# Tuning a nanobody against a Sel1 repeat protein

The target was a Sel1 repeat family protein from Erythrobacteraceae, possibly a single domain of it. The binding site lay mostly on helices and mixed hydrophobic side chains with amides, arginines and a loop glutamate.

Target sequence: MAAEGGLDKARTNLANMLMQGEGGPQDLAGARRWSKLALDNGDRTAAMSYIVATLTDSSADQREKQEALAILKLEVRNGNPRALALLQRLKGDG

Starting nanobody (VHH): EVQLVESGGGLVQPGGSLRLSCAASGFTFNRFSVIGWVRRAPGKGEELVAYLDVFFGLTDYADSVKGRFTISADISKNTAYLQMNSLRVEDTAVYYCAKLLFGNPDVRRHWGQGTLVTVSS

Predicted complex (target, then binder):
Amino acid sequence: MAAEGGLDKARTNLANMLMQGEGGPQDLAGARRWSKLALDNGDRTAAMSYIVATLTDSSADQREKQEALAILKLEVRNGNPRALALLQRLKGDG
Amino acid sequence: EVQLVESGGGLVQPGGSLRLSCAASGFTFNRFSVIGWVRRAPGKGEELVAYLDVFFGLTDYADSVKGRFTISADISKNTAYLQMNSLRVEDTAVYYCAKLLFGNPDVRRHWGQGTLVTVSS
Repeated sequence: MAAEGGLDKARTNLANMLMQGEGGPQDLAGARRWSKLALDNGDRTAAMSYIVATLTDSSADQREKQEALAILKLEVRNGNPRALALLQRLKGDG
Repeated sequence: EVQLVESGGGLVQPGGSLRLSCAASGFTFNRFSVIGWVRRAPGKGEELVAYLDVFFGLTDYADSVKGRFTISADISKNTAYLQMNSLRVEDTAVYYCAKLLFGNPDVRRHWGQGTLVTVSS
């Protein structure tokens, strides 16, 4: 049944399930791919999923991490309290 | 199999306190967990009264319970809690622990069977 059939919420839900390890092993790379696709298709709720899946994944390269950081800063500018909390945490680790 | 088991409900007088527990099995609460407490009063719909986003360290509460209820989790015990203080008759409901989807707290993945809280003189 067509969860992959282009529904933006289905893509975001799948990304979050992969990130949380729902129904199988955790898959941050998969979560990153599905959340990016949802975000590119206009589901802004996927932004934090993409950011978290990318910045917590040791296999993400520096280009991917820099893209996630840029999106994080945009989410902070837009008033997202989860984004602000994460940005502050990253600065405090420095 | 994923299960959530609520406990700690009971009969309490107005102004009293109760602490609800939610024990998880079949999965482990982790840094990506989002945990909620939902209640159903007789003849009324569902109300999400509290949630905890573990990764961000953020909590939020329904206006009806702000300042009185506190959600928390103890990862080492794989258990979440709802501390309910200054209870009112209007808080009478069956309370359910819910595993919420990351990034979308209105999507409820799993519910327990619930625990009844009755606030009455």

All structures and binding effects described here were predicted by a model, not observed in experiments. Residues are numbered sequentially along each chain, without an antibody numbering scheme.

In the starting design, the binder's Phe32 in CDR1, Phe55 and Phe56 in CDR2, and Phe102 in CDR3 gathered around target Val52. Binder Leu101 rested on target Asn13, Asn16 and Met17. Salt bridges joined binder Asp53 to target Arg82, and binder Lys99 and Arg109 to target Glu22.

## Round 1: L58Y

From what the model said, L58Y likely had no effect on binding. Leu58, in the binder's CDR2, lay against target Arg82. Tyrosine kept that contact and also reached target Pro81, but touching more surface brought no evident benefit. The starting design remained the best design so far.

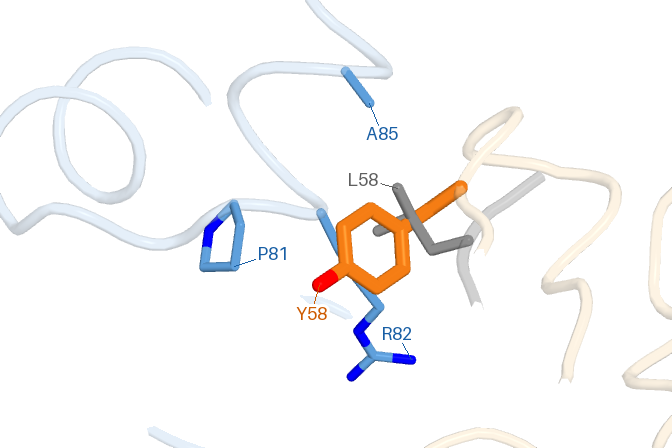
L58Y, with the old side chain in gray, the new one in orange, and target Pro81, Arg82 and Ala85 in blue. Each close-up shows one of several predicted models, with close polar atoms joined by dashes; the text follows the consensus of the predictions, so the two can differ.

## Round 2: F56E

The predicted effect of F56E on binding was detrimental. The binder's Phe56 had nestled against target Met48, Val52 and Arg82, whereas the glutamate variant could not be placed with confidence. An acid might seem a good partner for Arg82, but it probably suited the hydrophobic methionine and valine poorly, since burying a charge means stripping away its water. Phe56 stayed.

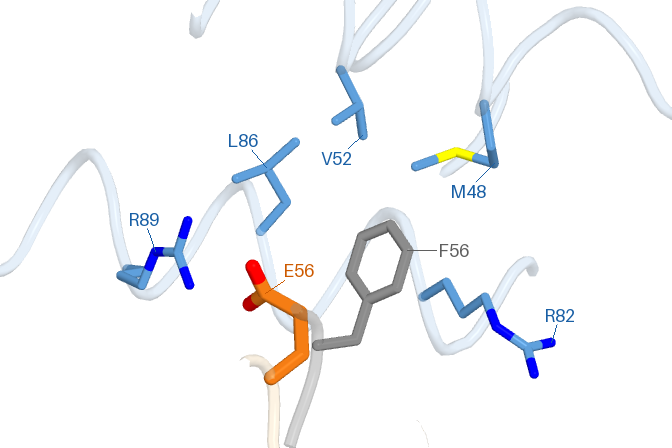
F56E laid onto the earlier design's pose, with target Met48, Val52, Arg82, Leu86 and Arg89.

## Round 3: R31F

Against the target, R31F made for a worse predicted binder. Arg31 in CDR1 had leaned on target Thr56, and the model found no reliable arrangement with phenylalanine there. A rigid, nonpolar ring may have been a poor substitute for a flexible chain with a water-friendly tip. The replacement was dropped.

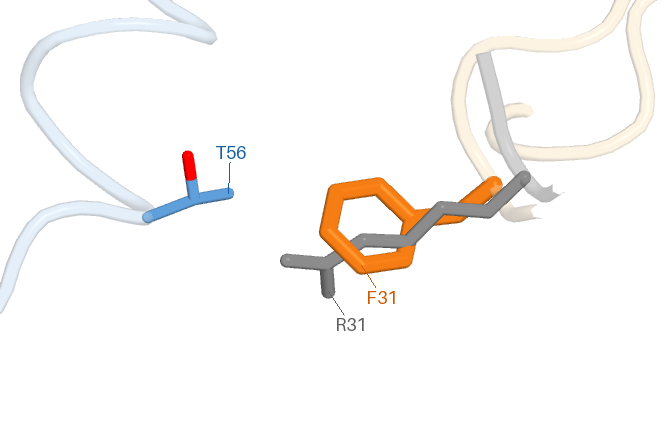
R31F beside target Thr56.

## Round 4: R109D

Relative to the best design so far, R109D gave an equivalent binder in the model. Arg109 in CDR3 had touched target Met17 and formed a salt bridge with Glu22. Aspartate lost both interactions and put a negative charge near that glutamate, while binder Phe32 picked up target Gln26.

That a charge reversal cost so little suggested that this salt bridge contributed little overall, although the new contact may have offset a loss. The replacement was not carried forward.

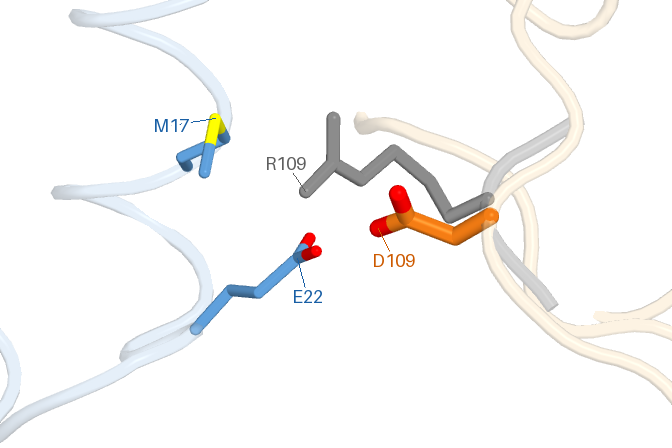
R109D with target Met17 and Glu22.

## Round 5: F32W

For F32W, the prediction was essentially no change in affinity. The binder's Phe32 sat among target Met19, Gln20, Val52 and Thr56, with a backbone hydrogen bond to Gln20. Tryptophan preserved all of this and extended to target Gln26. Elsewhere, binder Leu58 gained target Ala85, and binder Arg31 slipped off Thr56. The position apparently had room for a larger aromatic without rewarding it, and Phe32 was retained.

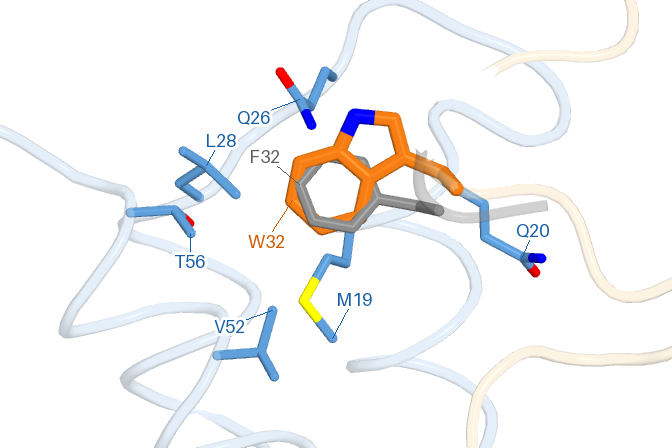
F32W among target Met19, Gln20, Gln26, Leu28, Val52 and Thr56.

## Round 6: F55Y

The F55Y variant's modelled grip on the target was no tighter or looser than before. Phe55 in CDR2 contacted target Val52, Thr56, Leu86 and Arg89, and its backbone hydrogen-bonded to Arg89. Tyrosine added a side-chain hydrogen bond to that arginine but gave up Leu86, and the binder's Arg31 and Phe32 both lost touch with Thr56. The polar gain may simply have balanced the lost packing. The design kept Phe55.

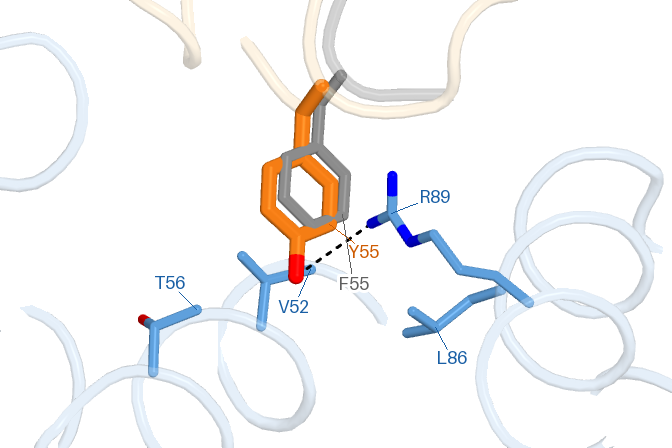
F55Y with target Val52, Thr56, Leu86 and Arg89.

## Round 7: F55H

According to the model, F55H likely diminished binding. The well-defined contacts of binder Phe55 gave way to an uncertain placement. Histidine is aromatic too, but smaller and more polar than phenylalanine. Since tyrosine had been tolerated, the surface around target Val52 and Leu86 seemed to prefer a larger, mostly hydrophobic ring. Histidine was set aside.

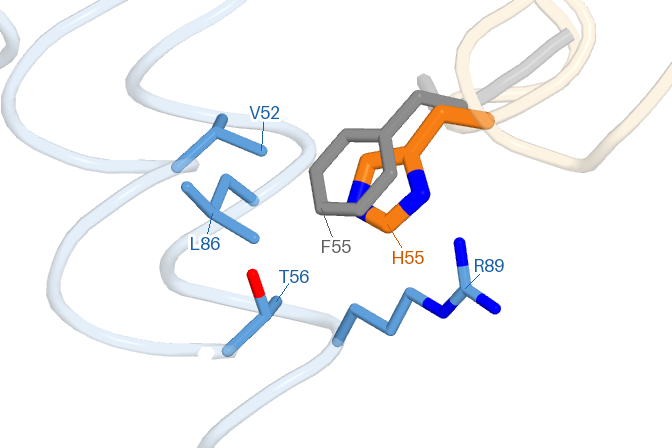
F55H with target Val52, Thr56, Leu86 and Arg89.

## Round 8: L100N

The computed effect of L100N on binding was unfavorable. Leu100 in CDR3 engaged target Gln20 through a backbone hydrogen bond, which asparagine could in principle also make, yet the variant had no dependable binding geometry. The contacts did not explain the loss. Perhaps the leucine side chain helped hold the loop in shape. Leu100 stayed.

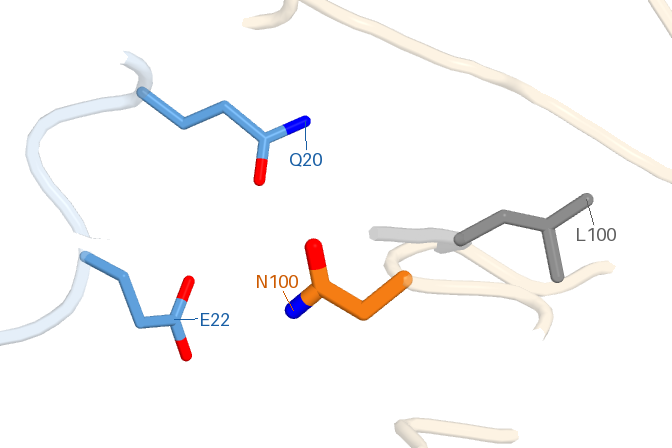
L100N laid onto the earlier design's pose, with target Gln20 and Glu22.

## Round 9: V34T

Against the target, V34T made for an unchanged binder in the prediction. Val34 in CDR1 only grazed target Gln20, and threonine, similar in shape but carrying a hydroxyl, did the same. Binder Phe32 gained contact with target Gln26, while binder Arg31 lost its contact with Thr56. This conservative change at the fringe of the interface was not kept.

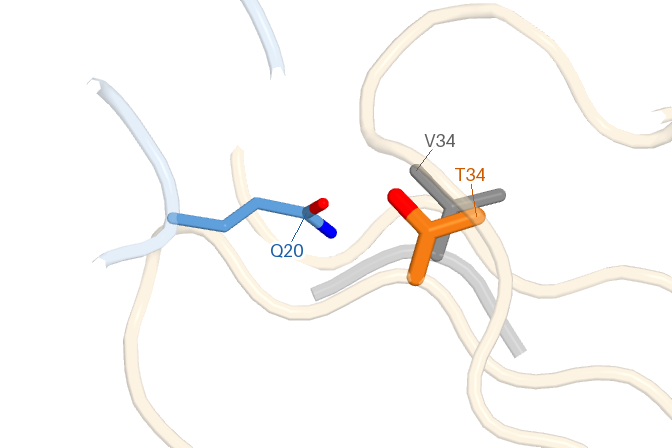
V34T near target Gln20.

## Round 10: F56Q

Compared with the best design so far, F56Q was predicted to make the nanobody a poorer binder. Glutamine removed the CDR2 ring that had covered target Met48, Val52 and Arg82, and the model could not settle on how the variant bound. Because a neutral amide fared poorly as well, charge alone was unlikely to account for the F56E result. Loss of the large hydrophobic ring fitted both, and Phe56 was retained.

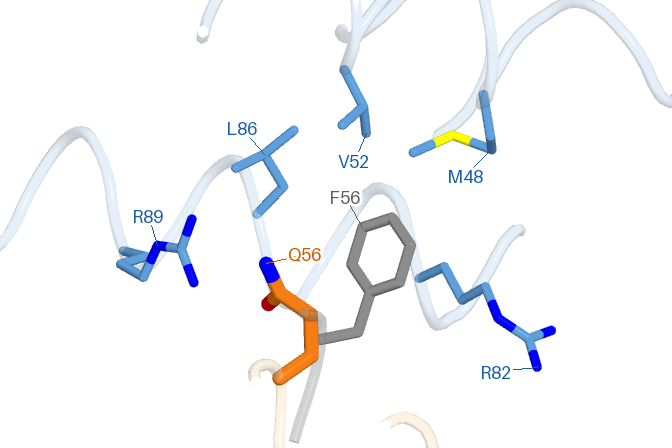
F56Q laid onto the earlier design's pose, with target Met48, Val52, Arg82, Leu86 and Arg89.

## Round 11: F102N

For F102N, the predicted outcome was a loss of affinity. Phe102 in CDR3 had pressed against target Asn16, Met19, Gln20 and Val52, with a backbone hydrogen bond to Asn16. No trustworthy pose emerged with asparagine. Although the target offered amide partners nearby, a short polar side chain probably could not fill the space between Met19 and Val52 as the ring had. The replacement was discarded.

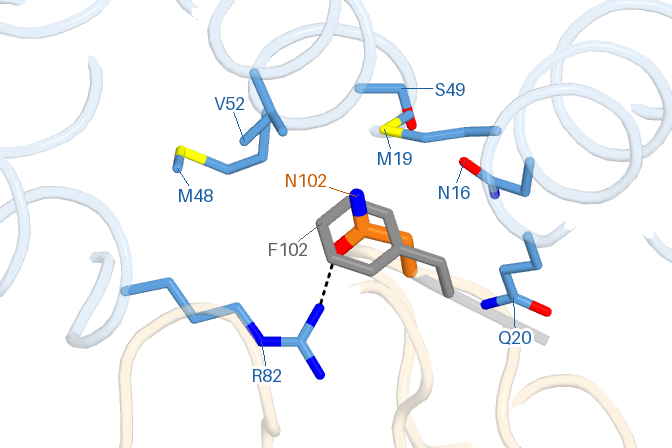
F102N with surrounding target residues, including Asn16, Met19, Gln20 and Val52.

## Round 12: N30L

The N30L variant's computed grip on the target was looser than before. Asn30 in CDR1 had made only glancing contact with target Gln20, and the leucine variant's placement was uncertain. With so little direct contact to lose, the interface offered no clear explanation. Asn30 stayed.

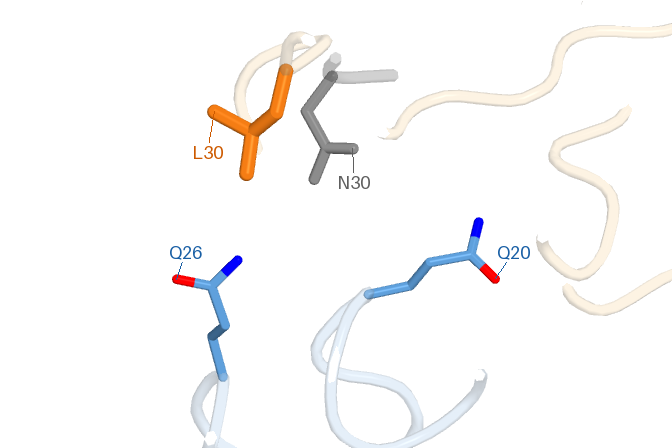
N30L near target Gln20 and Gln26.

## Round 13: N30M

Going by the model, N30M likely left binding about where it was. As with leucine, the faint contact between binder Asn30 and target Gln20 gave way to a pose too uncertain to interpret. Both replacements were hydrophobic, so lost polarity alone could not explain the leucine result. Methionine's flexible, unbranched chain may have been easier to accommodate, but it was not adopted.

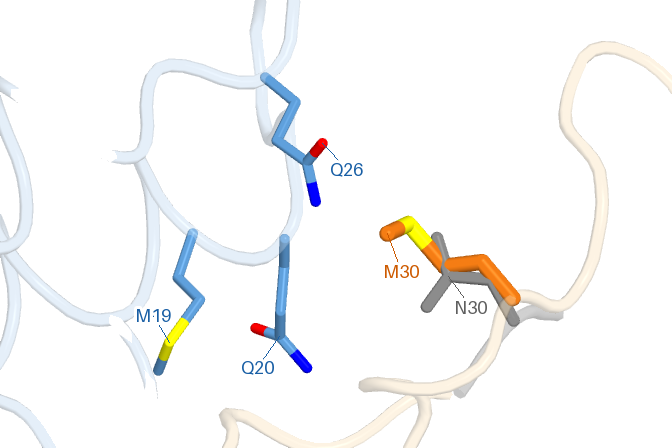
N30M near target Met19, Gln20 and Gln26.

## Round 14: G103L

The predicted effect of G103L on binding was strongly favorable. Gly103 in CDR3, having no side chain, had merely brushed target Asn16. Leucine reached target Met48 and Ser49. Alongside this, binder Arg31 traded its packing against target Thr56 for a hydrogen bond to that residue's backbone, and binder Phe102 stopped packing against Asn16.

Met48 was already a partner of binder Phe56, so the leucine plausibly extended the existing hydrophobic cluster over surface that glycine had left uncovered. Replacing glycine may also have made the loop less flexible, lowering the cost of ordering it on binding. The G103L variant became the best design so far.

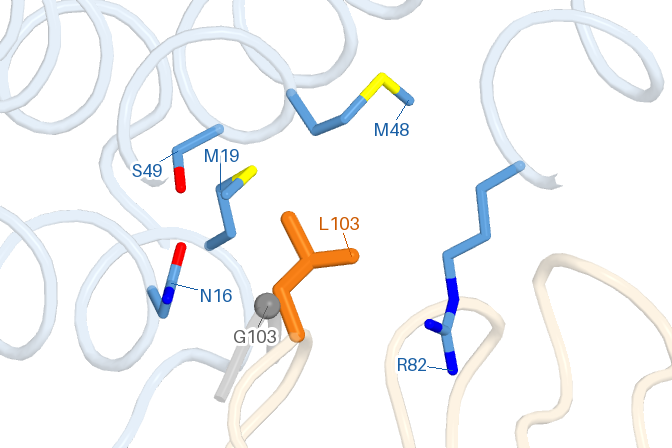
G103L with target Asn16, Met19, Met48, Ser49 and Arg82.

## Round 15: R109L

Added on top of G103L, R109L made for a better predicted binder. The binder's Arg109 had lain against target Met17 and Glu22, forming a salt bridge with the latter. Leucine gave up the bridge and the Met17 contact but still rested on Glu22, and the neighboring binder His110 now touched that glutamate too.

Together with the neutral R109D result, this suggested that positive charge was dispensable here, perhaps because binder Lys99 already paired with Glu22. Leucine may have fitted well against the glutamate's carbon chain or let His110 move closer. The replacement was carried forward.

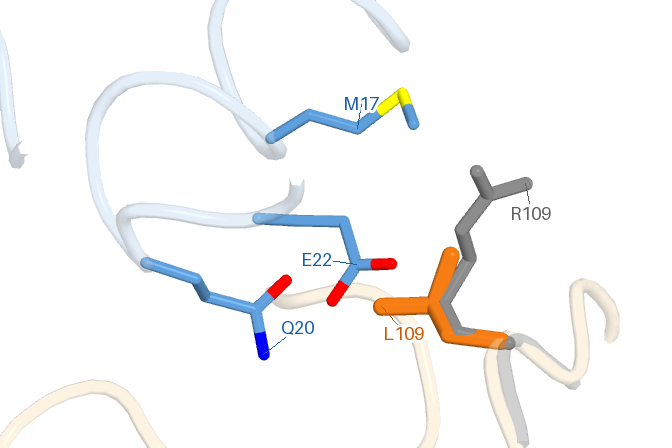
R109L with target Met17, Gln20 and Glu22.

## Round 16: L52I

Relative to the best design so far, now G103L+R109L, L52I gave an equivalent binder in the model. Neither leucine nor isoleucine at this CDR2 position made lasting contact with the target, so moving the side chain's branch point presumably changed little at the interface. Binder Leu52 was retained.

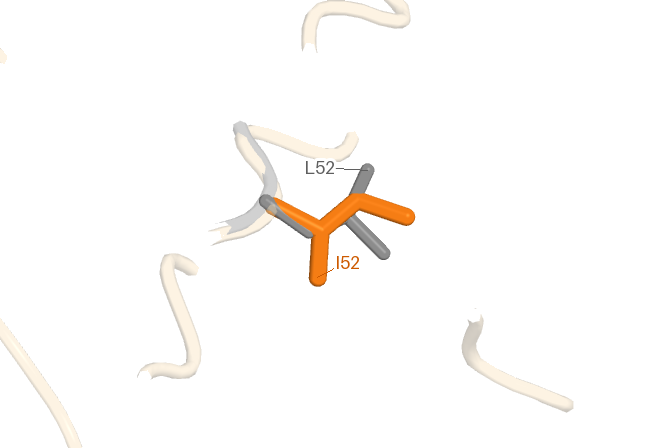
L52I, with no target residue close enough to be drawn.

## The final design: G103L+R109L

The best design overall was G103L+R109L. It was predicted to bind far better than the starting nanobody, and its interface was modelled with confidence.

Final sequence: EVQLVESGGGLVQPGGSLRLSCAASGFTFNRFSVIGWVRRAPGKGEELVAYLDVFFGLTDYADSVKGRFTISADISKNTAYLQMNSLRVEDTAVYYCAKLLFLNPDVRLHWGQGTLVTVSS

In the final model, hydrogen bonds also linked binder Asn30 to the backbone of target Gln20, binder Tyr51 to target Arg82, binder Asn104 to target Asn13, and binder His110 to target Glu22.

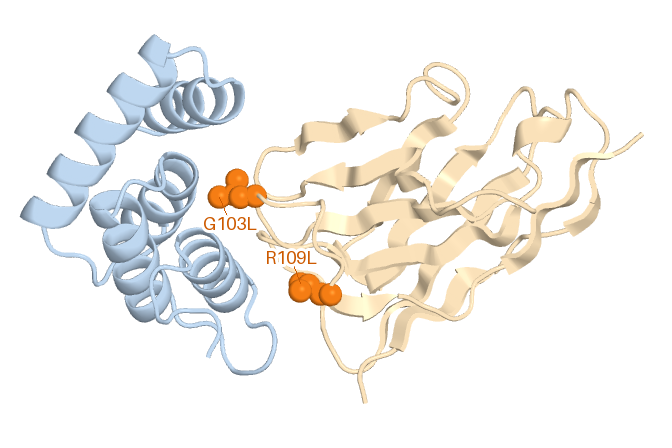
The whole final complex, with the target in pale blue, the binder in pale orange, and the side chains that differ from the start as orange spheres.

## What this target wanted from a binder

The predictions favored broad hydrophobic coverage of target Met19, Met48, Val52 and Leu86, supplied by aromatic rings at binder positions 32, 55, 56 and 102. Tryptophan at 32 and tyrosine at 55 were tolerated without improving on phenylalanine. The largest predicted gain came from leucine at 103, reaching target Met48 and Ser49. At binder position 109, leucine was preferred to either arginine or aspartate.

Around that core, the favored design kept binder Leu101 against target Asn13, Asn16 and Met17, along with salt bridges from binder Asp53 to target Arg82 and binder Lys99 to target Glu22, though none of these was tested by replacement. Target Gln20 was held by the binder's backbone at positions 32, 100 and 102.

The predictions argued against trading the binder's core rings for smaller polar groups: histidine at 55, glutamate or glutamine at 56, and asparagine at 102. They also disfavored asparagine in place of Leu100. Nor was hydrophobicity welcome everywhere, since leucine at 30 and phenylalanine at 31 both lowered predicted binding. It helped most where a new side chain could reach open target surface next to the existing core.